Mutations in a nanobody against bacterial 50S ribosomal protein L30

The nanobody covered a patch of strands and adjoining loops on L30, a protein of the large ribosomal subunit. Every structure and every effect on binding described here was computed, not measured.

Target sequence: MPGIKVKLVSSRAARSKDQLATLKGLGLYKFGQERILPDNPSTLGMCEKLKHMVSWERVSEAPPASMTKARRSKKQEAQA

Starting nanobody: QVQLQESGGGLVQPGGSLRLSCAASGSISLEDFMGWYRQVPGKERELVATIIGDDDTDFADSARGRFTISRGNAKNTVYLQMNNLKPEDTAVYYCWSQGGYIGARSTWGQGTQVTVSS

Co-folded model of the target and the binder:
């Protein structure tokens, strides 16, 4: 399944505590670092929260299975 | 839709300077990302510099302190000023742009060769 490539393109931008926590959770610490995330509403929300700090683009490379599995399972159970 | 055209590449001696230009055609917003990548054959493209708006800039560690990035008066042109060039700066430099909205795709220029003679 394709994913979303998220790249840190502005490491100096002003950051709220919530934005910093999101970047830390994604492992984006240094200018130019990338992560492939699942293509879902949670990922799109994180990208919007990090607007002006990250760029993102849909790609053919699949995201890591552990990230996709853990996050989706908790959300699906909570919504059931 | 946006099209990007680079210019200013060439051959330069170590310690020299070069100014790359990137002209965008079509609609460009100040909220769009613009910047420069470079690529050495056999390696992945490396993000070198970005600019958002007029003055929100950032650089790879390899470029910090030697390169600057700016926008032209019309906002549809981006410049990369490269000073104190070293042989390891030899690469094809690509102008890059991406809309700052969800679903935007990257746009790339054709690339311009920068060669720092050894």
């Amino acid at each position: 399944m394709p994913g979303i490539k998220v790249k840190l393109v502005s490491s100096r931008a002003a950051r709220s505590k919530d934005q910093l926590a999101t970047l830390k959770g994604l492992g984006l610490y240094k200018f130019g670092q990338e992560r492939i995330l699942p293509d879902n509403p949670s990922t799109l929300g994180m990208c919007e929260k990090l607007k002006h700090m990250v760029s993102w683009e849909r790609v053919s490379e699949a995201p890591p299975a552990s990230m996709t599995k853990a996050r989706r399972s908790k959300k699906q159970e909570a919504q059931a | 839709q946006v099209q990007l055209q680079e210019s200013g590449g060439g051959l330069v001696q170590p310690g020299g300077s070069l100014r790359l230009s990137c002209a965008a055609s079509g609609s460009i917003s100040l909220e769009d990302f613009m910047g420069w990548y470079r690529q050495v054959p056999g390696k992945e493209r490396e993000l070198v510099a970005t600019i958002i708006g007029d003055d929100d800039t950032d650089f790879a560690d390899s470029a910090r302190g030697r390169f600057t990035i700016s926008r032209g008066n019309a906002k549809n042109t981006v410049y990369l000023q490269m000073n104190n060039l070293k042989p390891e700066d030899t690469a094809v430099y690509y102008c890059w742009s991406q809309g700052g909205y969800i679903g935007a795709r990257s746009t790339w220029g054709q690339g311009t060769q920068v060669t720092v003679s050894s």

Residues were numbered sequentially along each chain, not by an antibody scheme. At the start, the binder's CDR2 and nearby framework lay over target Val9, Ser10, Ser11 and Phe31. Binder Phe33, in CDR1, rested on target Val9, His52, Val54 and Ser55, while CDR3 followed the target strand from Ser55 to Glu57. Each trial mutated the working design, meaning the best one so far.

Trial 1. The D58N+G100Q variant was predicted to bind more strongly than the starting design. In CDR2, Asp58 had hydrogen-bonded to the backbone and side chain of target Ser11. Asn58, whose amide can donate as well as accept, kept the backbone bond and the packing on Phe31 but traded the side-chain bond for one to Ser10, which binder Asp56 released. In CDR3, Gly100 had only grazed target Lys51, whereas Gln100 reached His52 with a hydrogen bond. Binder Trp96 also gained contact with target Val9. Either mutation could have helped, and both were carried forward.

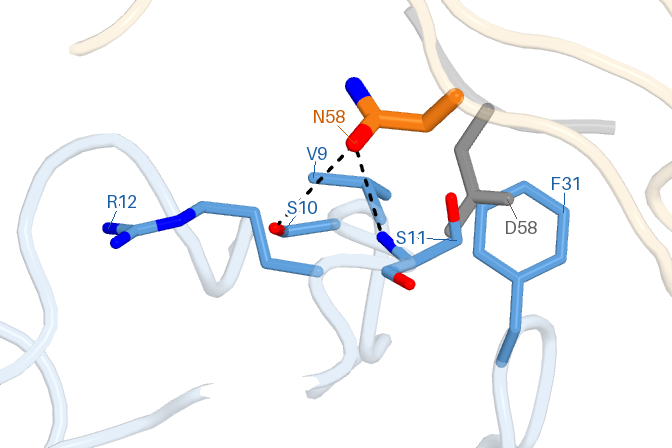
D58N beside target Ser10, Ser11 and Phe31, with the old side chain in gray, the new one in orange and target residues in blue. Throughout, dashed lines are the polar contacts of just the one model drawn; some don't hold up in repeat predictions, and the text doesn't count them.

Trial 2. I52T+W96K: predicted binding deteriorated sharply versus the working design. Binder Ile52 had been marginal to the interface, but Trp96 in CDR3 had covered target Val9 and Ser55. The variant could not be placed reliably, so its contacts were unknown. Exchanging a broad ring for a flexible, charged chain plausibly removed useful packing.

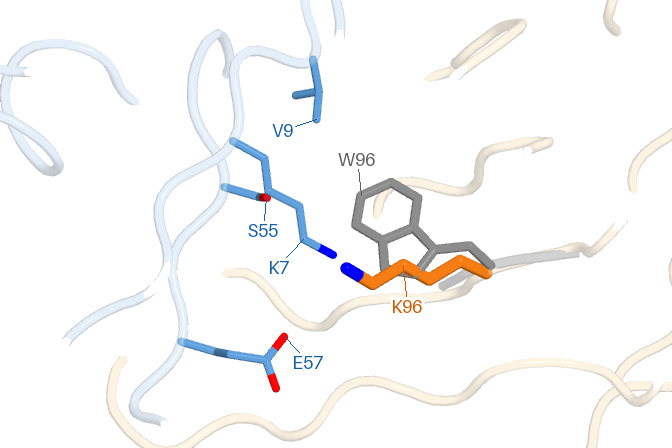
W96K, overlaid on the earlier design's pose, near target Lys7, Val9, Ser55 and Glu57.

Trial 3. The predicted outcome of F33M+T50S+N58S was a less stable complex. Met33 kept Phe33's contacts except that with target His52. In CDR2, Ser50 preserved the hydrogen bond to the target Val9 backbone but, lacking threonine's methyl group, no longer packed against that residue. Ser58 bonded to target Ser11 and lost the bond to Ser10. These small losses may have added up.

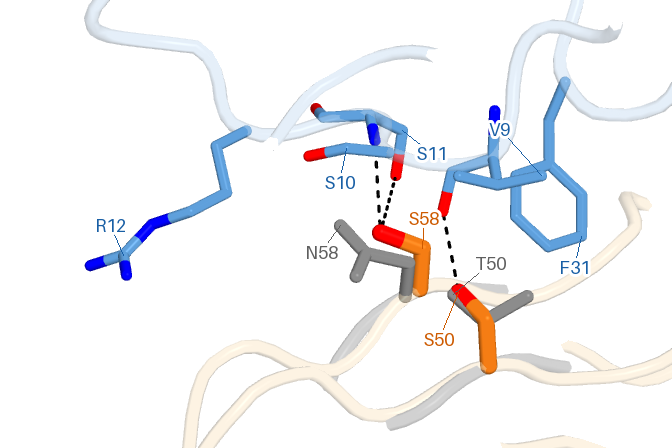
N58S and T50S alongside target Val9, Ser10, Ser11 and Phe31.

Trial 4. Weaker binding was computed for F59M+R105T. Phe59 in CDR2 had made a backbone hydrogen bond to target Ser11 that Met59 did not keep, and binder Trp96 slipped off target Val9. Position 105 in CDR3 only brushed target Glu57 with either side chain. Since methionine offers the same backbone groups, the missing bond suggested a local shift of the chain.

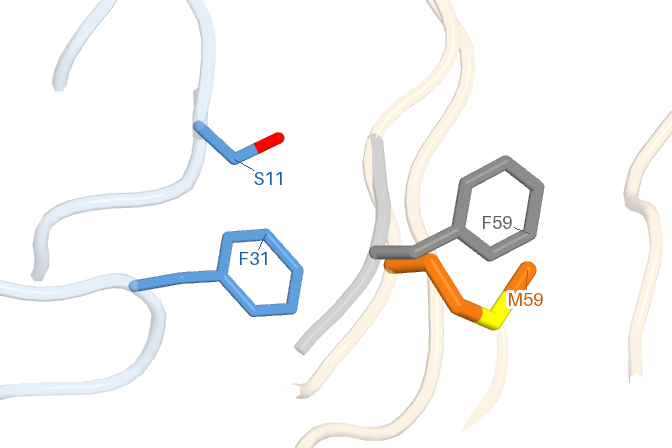
F59M next to target Ser11 and Phe31.

Trial 5. Given F33Y+S106A, the variant was expected to fall far short of the working design in binding, and its placement was uncertain. Ser106 in CDR3 had hydrogen-bonded to target Lys7 and Glu57, and alanine lacks the hydroxyl for such side-chain bonds. Tyrosine added a hydroxyl to a ring already surrounded by target Val9, His52, Val54 and Ser55, possibly crowding it.

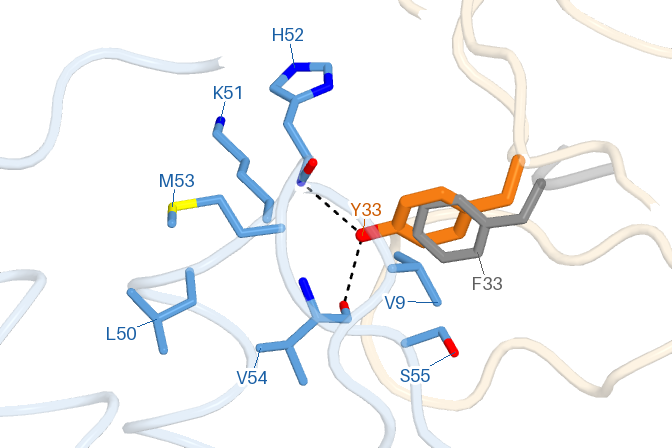
F33Y among target Val9, Lys51, His52, Val54 and Ser55.

Trial 6. The N58F+R105E variant was predicted to bind much less strongly. No dependable arrangement of the complex emerged. Phenylalanine could not reproduce Asn58's side-chain hydrogen bonding to the target's Ser10–Ser11 loop and needed more room. Glu105 also put a negative charge near target Glu57, although Arg105 had hardly engaged that residue.

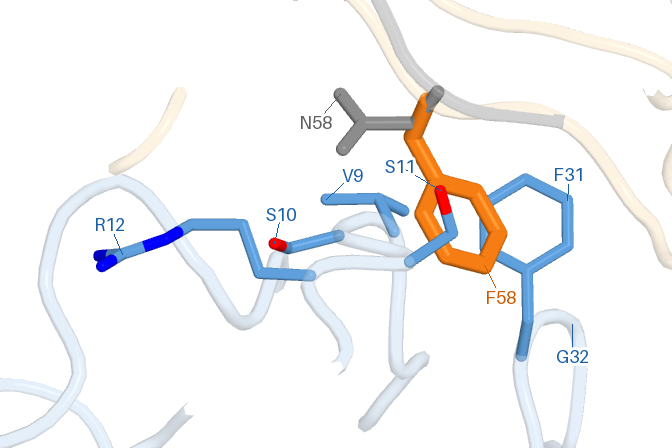
N58F, superimposed on the earlier design's pose, with target Ser10, Ser11 and Phe31.

Trial 7. N58Y+Q98R+I102Y: modelled binding deteriorated greatly, leaving no trustworthy view of the contacts. In CDR3, Gln98 had hydrogen-bonded to target Ser55 and the Trp56 backbone, and Ile102 had leaned on Trp56. All three replacements were larger, so crowding at the serine loop or along the strand was a reasonable guess.

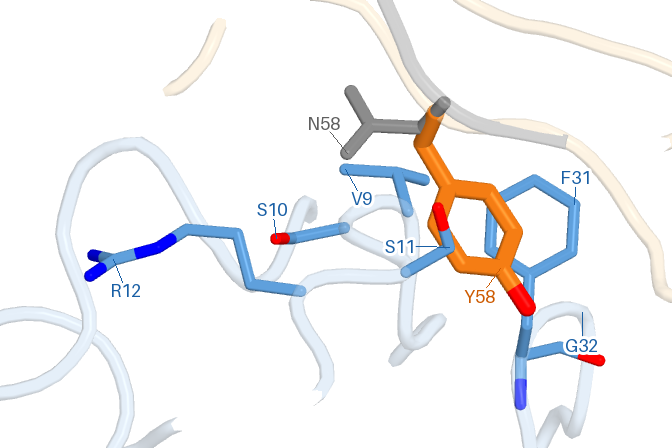
N58Y, overlaid on the earlier design's pose, by target Ser10, Ser11 and Phe31.

Trial 8. The predicted outcome of N58R+S106G was a strongly destabilized complex. The binder had no well-defined position on the target. Arginine can donate hydrogen bonds but was perhaps too long to take Asn58's place against target Ser10 and Ser11. Glycine removed the binder hydroxyl that had faced target Lys7 and Glu57, so two polar attachments were altered at once.

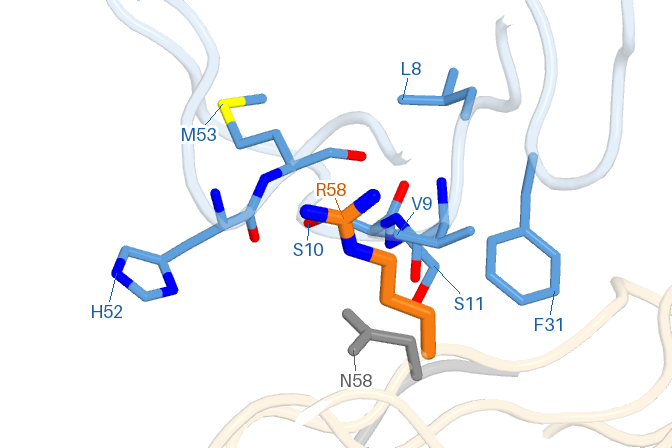
N58R, set onto the earlier design's pose, near target Val9, Ser10, Ser11 and Phe31.

Trial 9. Tighter binding was computed for F33H+I102L. His33 kept Phe33's packing on target Val9 and Ser55, gave up His52 and Val54, and added hydrogen bonds to Ser55 and the Lys51 backbone. A compact ring with polar nitrogens appeared to suit this partly polar site. Leu102 touched target Trp56 less than Ile102 had, while binder Gln98 gained packing on Ser55. The contacts pointed to histidine, though it was not tested alone. Both mutations entered the working design.

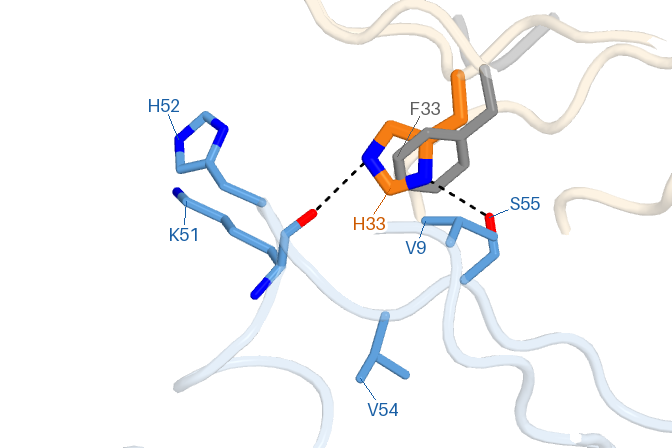
F33H with target Val9, Lys51, His52, Val54 and Ser55.

Trial 10. Given T50L+T57Q+W96D, the variant was expected to bind far more weakly than the working design, and no reliable complex was obtained. Binder Thr50 had combined a hydrogen bond to the target Val9 backbone with packing on Val9 and Phe31, and leucine has no hydroxyl for that bond. Asp96, like lysine earlier, put a charge where tryptophan had covered Val9. Binder Thr57 had only skirted target Arg12, making it a less obvious cause.

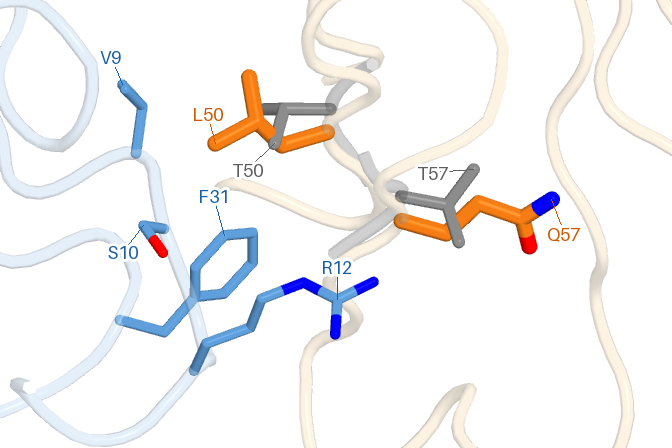
T50L and T57Q, overlaid on the earlier design's pose, beside target Val9, Arg12 and Phe31.

Trial 11. The N58D+L102P+S106V variant was predicted to bind far less strongly. Asp58 bonded to target Ser11 but left Ser10 to binder Asp56, which lost a salt bridge to target Arg12. Binder Ile52's packing on Val9 and Phe59's backbone bond to Ser11 also disappeared. Val106 made none of serine's hydrogen bonds to target Lys7 and Glu57, and Pro102 remained peripheral. Polar contacts thus thinned in both CDR2 and CDR3, a likely source of the decline.

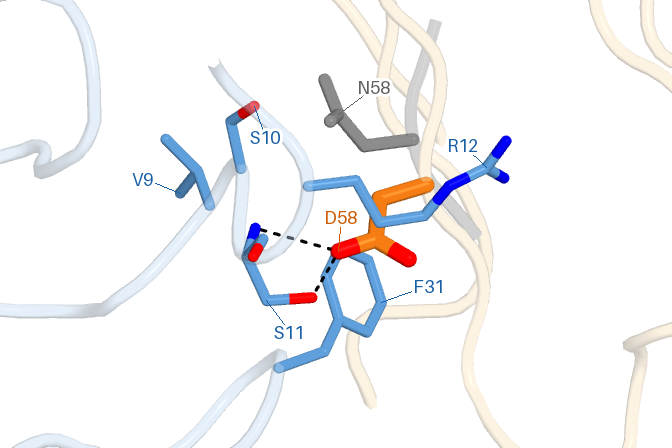
N58D against target Ser10, Ser11, Arg12 and Phe31.

Trial 12. T50S+F59M: predicted binding dropped steeply versus the working design. The variant's placement was too uncertain to read. Each mutation had appeared in an earlier trial, where Ser50 lost packing on target Val9 and Met59 lost the backbone bond to Ser11. Together they may have loosened CDR2's hold on that loop.

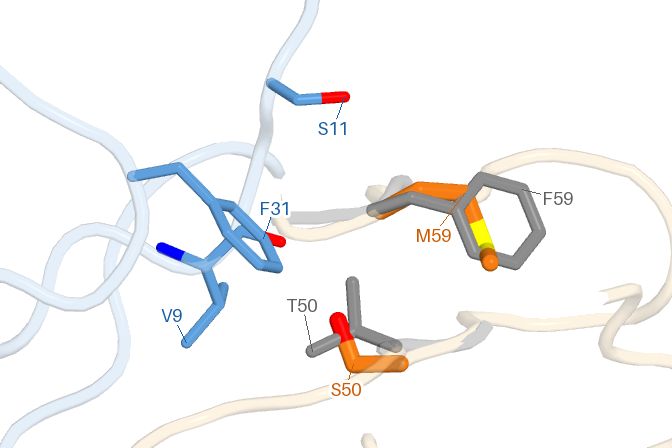
T50S and F59M, superimposed on the earlier design's pose, near target Val9, Ser11 and Phe31.

Trial 13. The predicted outcome of S29P+M34T+Q98S was a more stable complex. Positions 29 and 34 in CDR1 had no persistent target contact before or after. Ser98 gave up Gln98's packing on target Ser55 and its bond to the Trp56 backbone. Binder Ile52 gained packing on target Ser10, while Ser106 lost its bond to Lys7. These contacts did not explain the gain, which may have involved loop shape. All three mutations were carried forward.

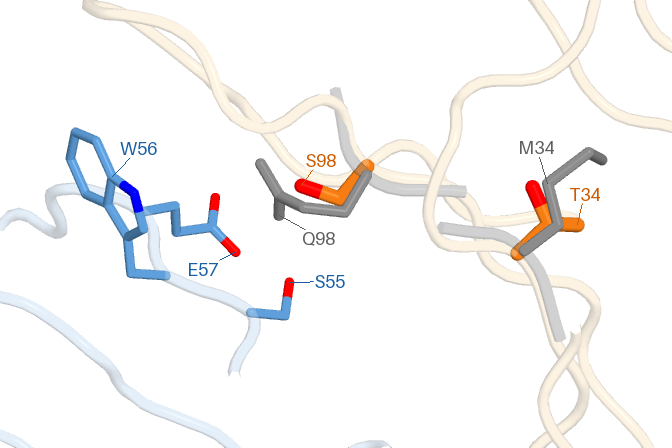
Q98S and M34T, shown with target Ser55, Trp56 and Glu57.

Trial 14. Weaker binding was computed for S98T+Y101V. Both CDR3 positions touched the target only lightly before and after, 98 near Ser55 and 101 near Trp56. However, binder Gln100, which by then hydrogen-bonded to target Ser55, lost that bond. The two side chains, each branched next to the backbone, may have shifted the loop that presented it.

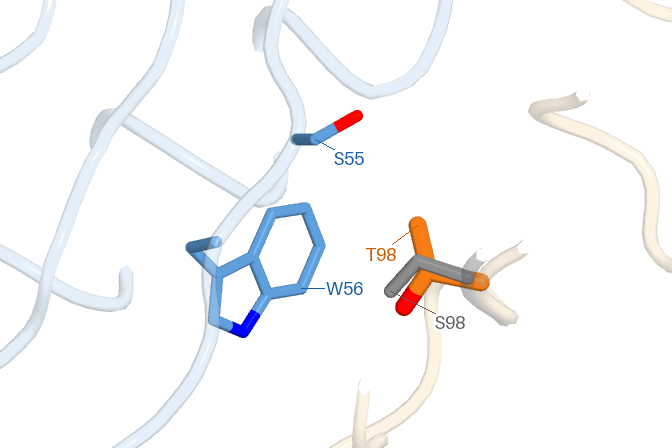
S98T beside target Ser55 and Trp56.

Trial 15. Given H33T+N58A, the variant was expected to fall far below the working design in binding. Thr33 retained only the packing on target Val9, losing Ser55 and the bond to the Lys51 backbone. Ala58 still touched target Ser10 and Phe31 but made no hydrogen bonds. Binder Ile52 lost its packing on Val9 and Ser10, and Phe59 its bond to Ser11. The shorter side chains apparently left neighbouring contacts unsupported too.

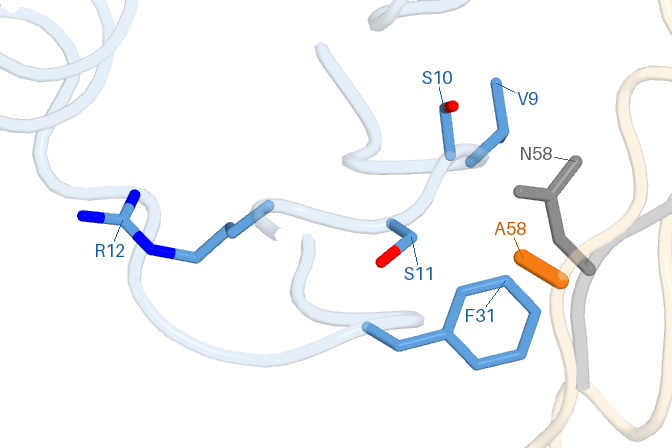
N58A with target Val9, Ser10, Ser11 and Phe31.

Trial 16. The N58F+F59R+S106I variant was predicted to bind much less strongly, and it could not be positioned with confidence. Nonpolar side chains replaced Asn58 at target Ser10 and Ser11, and Ser106 at Glu57. Arginine replaced Phe59, whose backbone had bonded to Ser11. Lost hydrogen bonding and added bulk were both plausible causes.

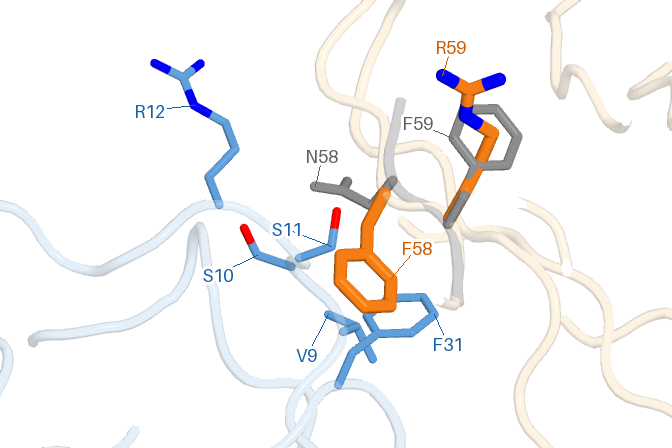
N58F and F59R, overlaid on the earlier design's pose, by target Ser10, Ser11, Arg12 and Phe31.

The best design overall came from trial 13 and carried S29P+F33H+M34T+D58N+Q98S+G100Q+I102L. It was predicted to bind far better than the start, with moderate confidence in the modelled interface.

Final nanobody: QVQLQESGGGLVQPGGSLRLSCAASGSIPLEDHTGWYRQVPGKERELVATIIGDDDTNFADSARGRFTISRGNAKNTVYLQMNNLKPEDTAVYYCWSSGQYLGARSTWGQGTQVTVSS

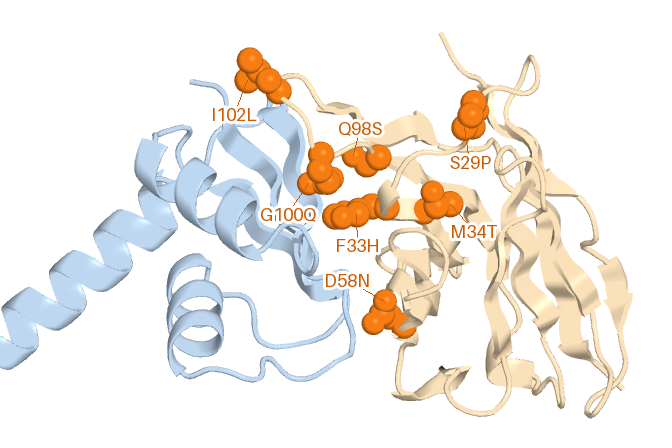
The whole final complex, with the target in pale blue, the binder in pale orange and side chains that differ from the start as orange spheres.

Because mutations always came in groups, preferences at single positions remained inferences. The predictions favored nonpolar cover for target Val9 and Phe31, shared among binder Leu47, Thr50, Ile52, Ala60 and Trp96, with hydrogen bonds around it. Threonine at binder position 50 supplied both packing and a backbone-directed bond. The target's serine loop was best met by a compact, neutral amide at 58, with Phe59 bonding through its backbone. A small polar ring, histidine, suited position 33 between target Val9, Lys51 and Ser55. Along the strands, binder Gln100 bonded to Ser55 and Trp56, Ser106 to Glu57, and the unmutated Tyr37 to Lys7 and Glu34.

The predictions disfavored variants with bulky, charged or shortened side chains at binder position 58, a charge at 96, no hydroxyl at 106, or replacements for Thr50 and Phe59. For this target they favored keeping the packing over Val9 and Phe31 intact and surrounding it with modestly sized polar groups.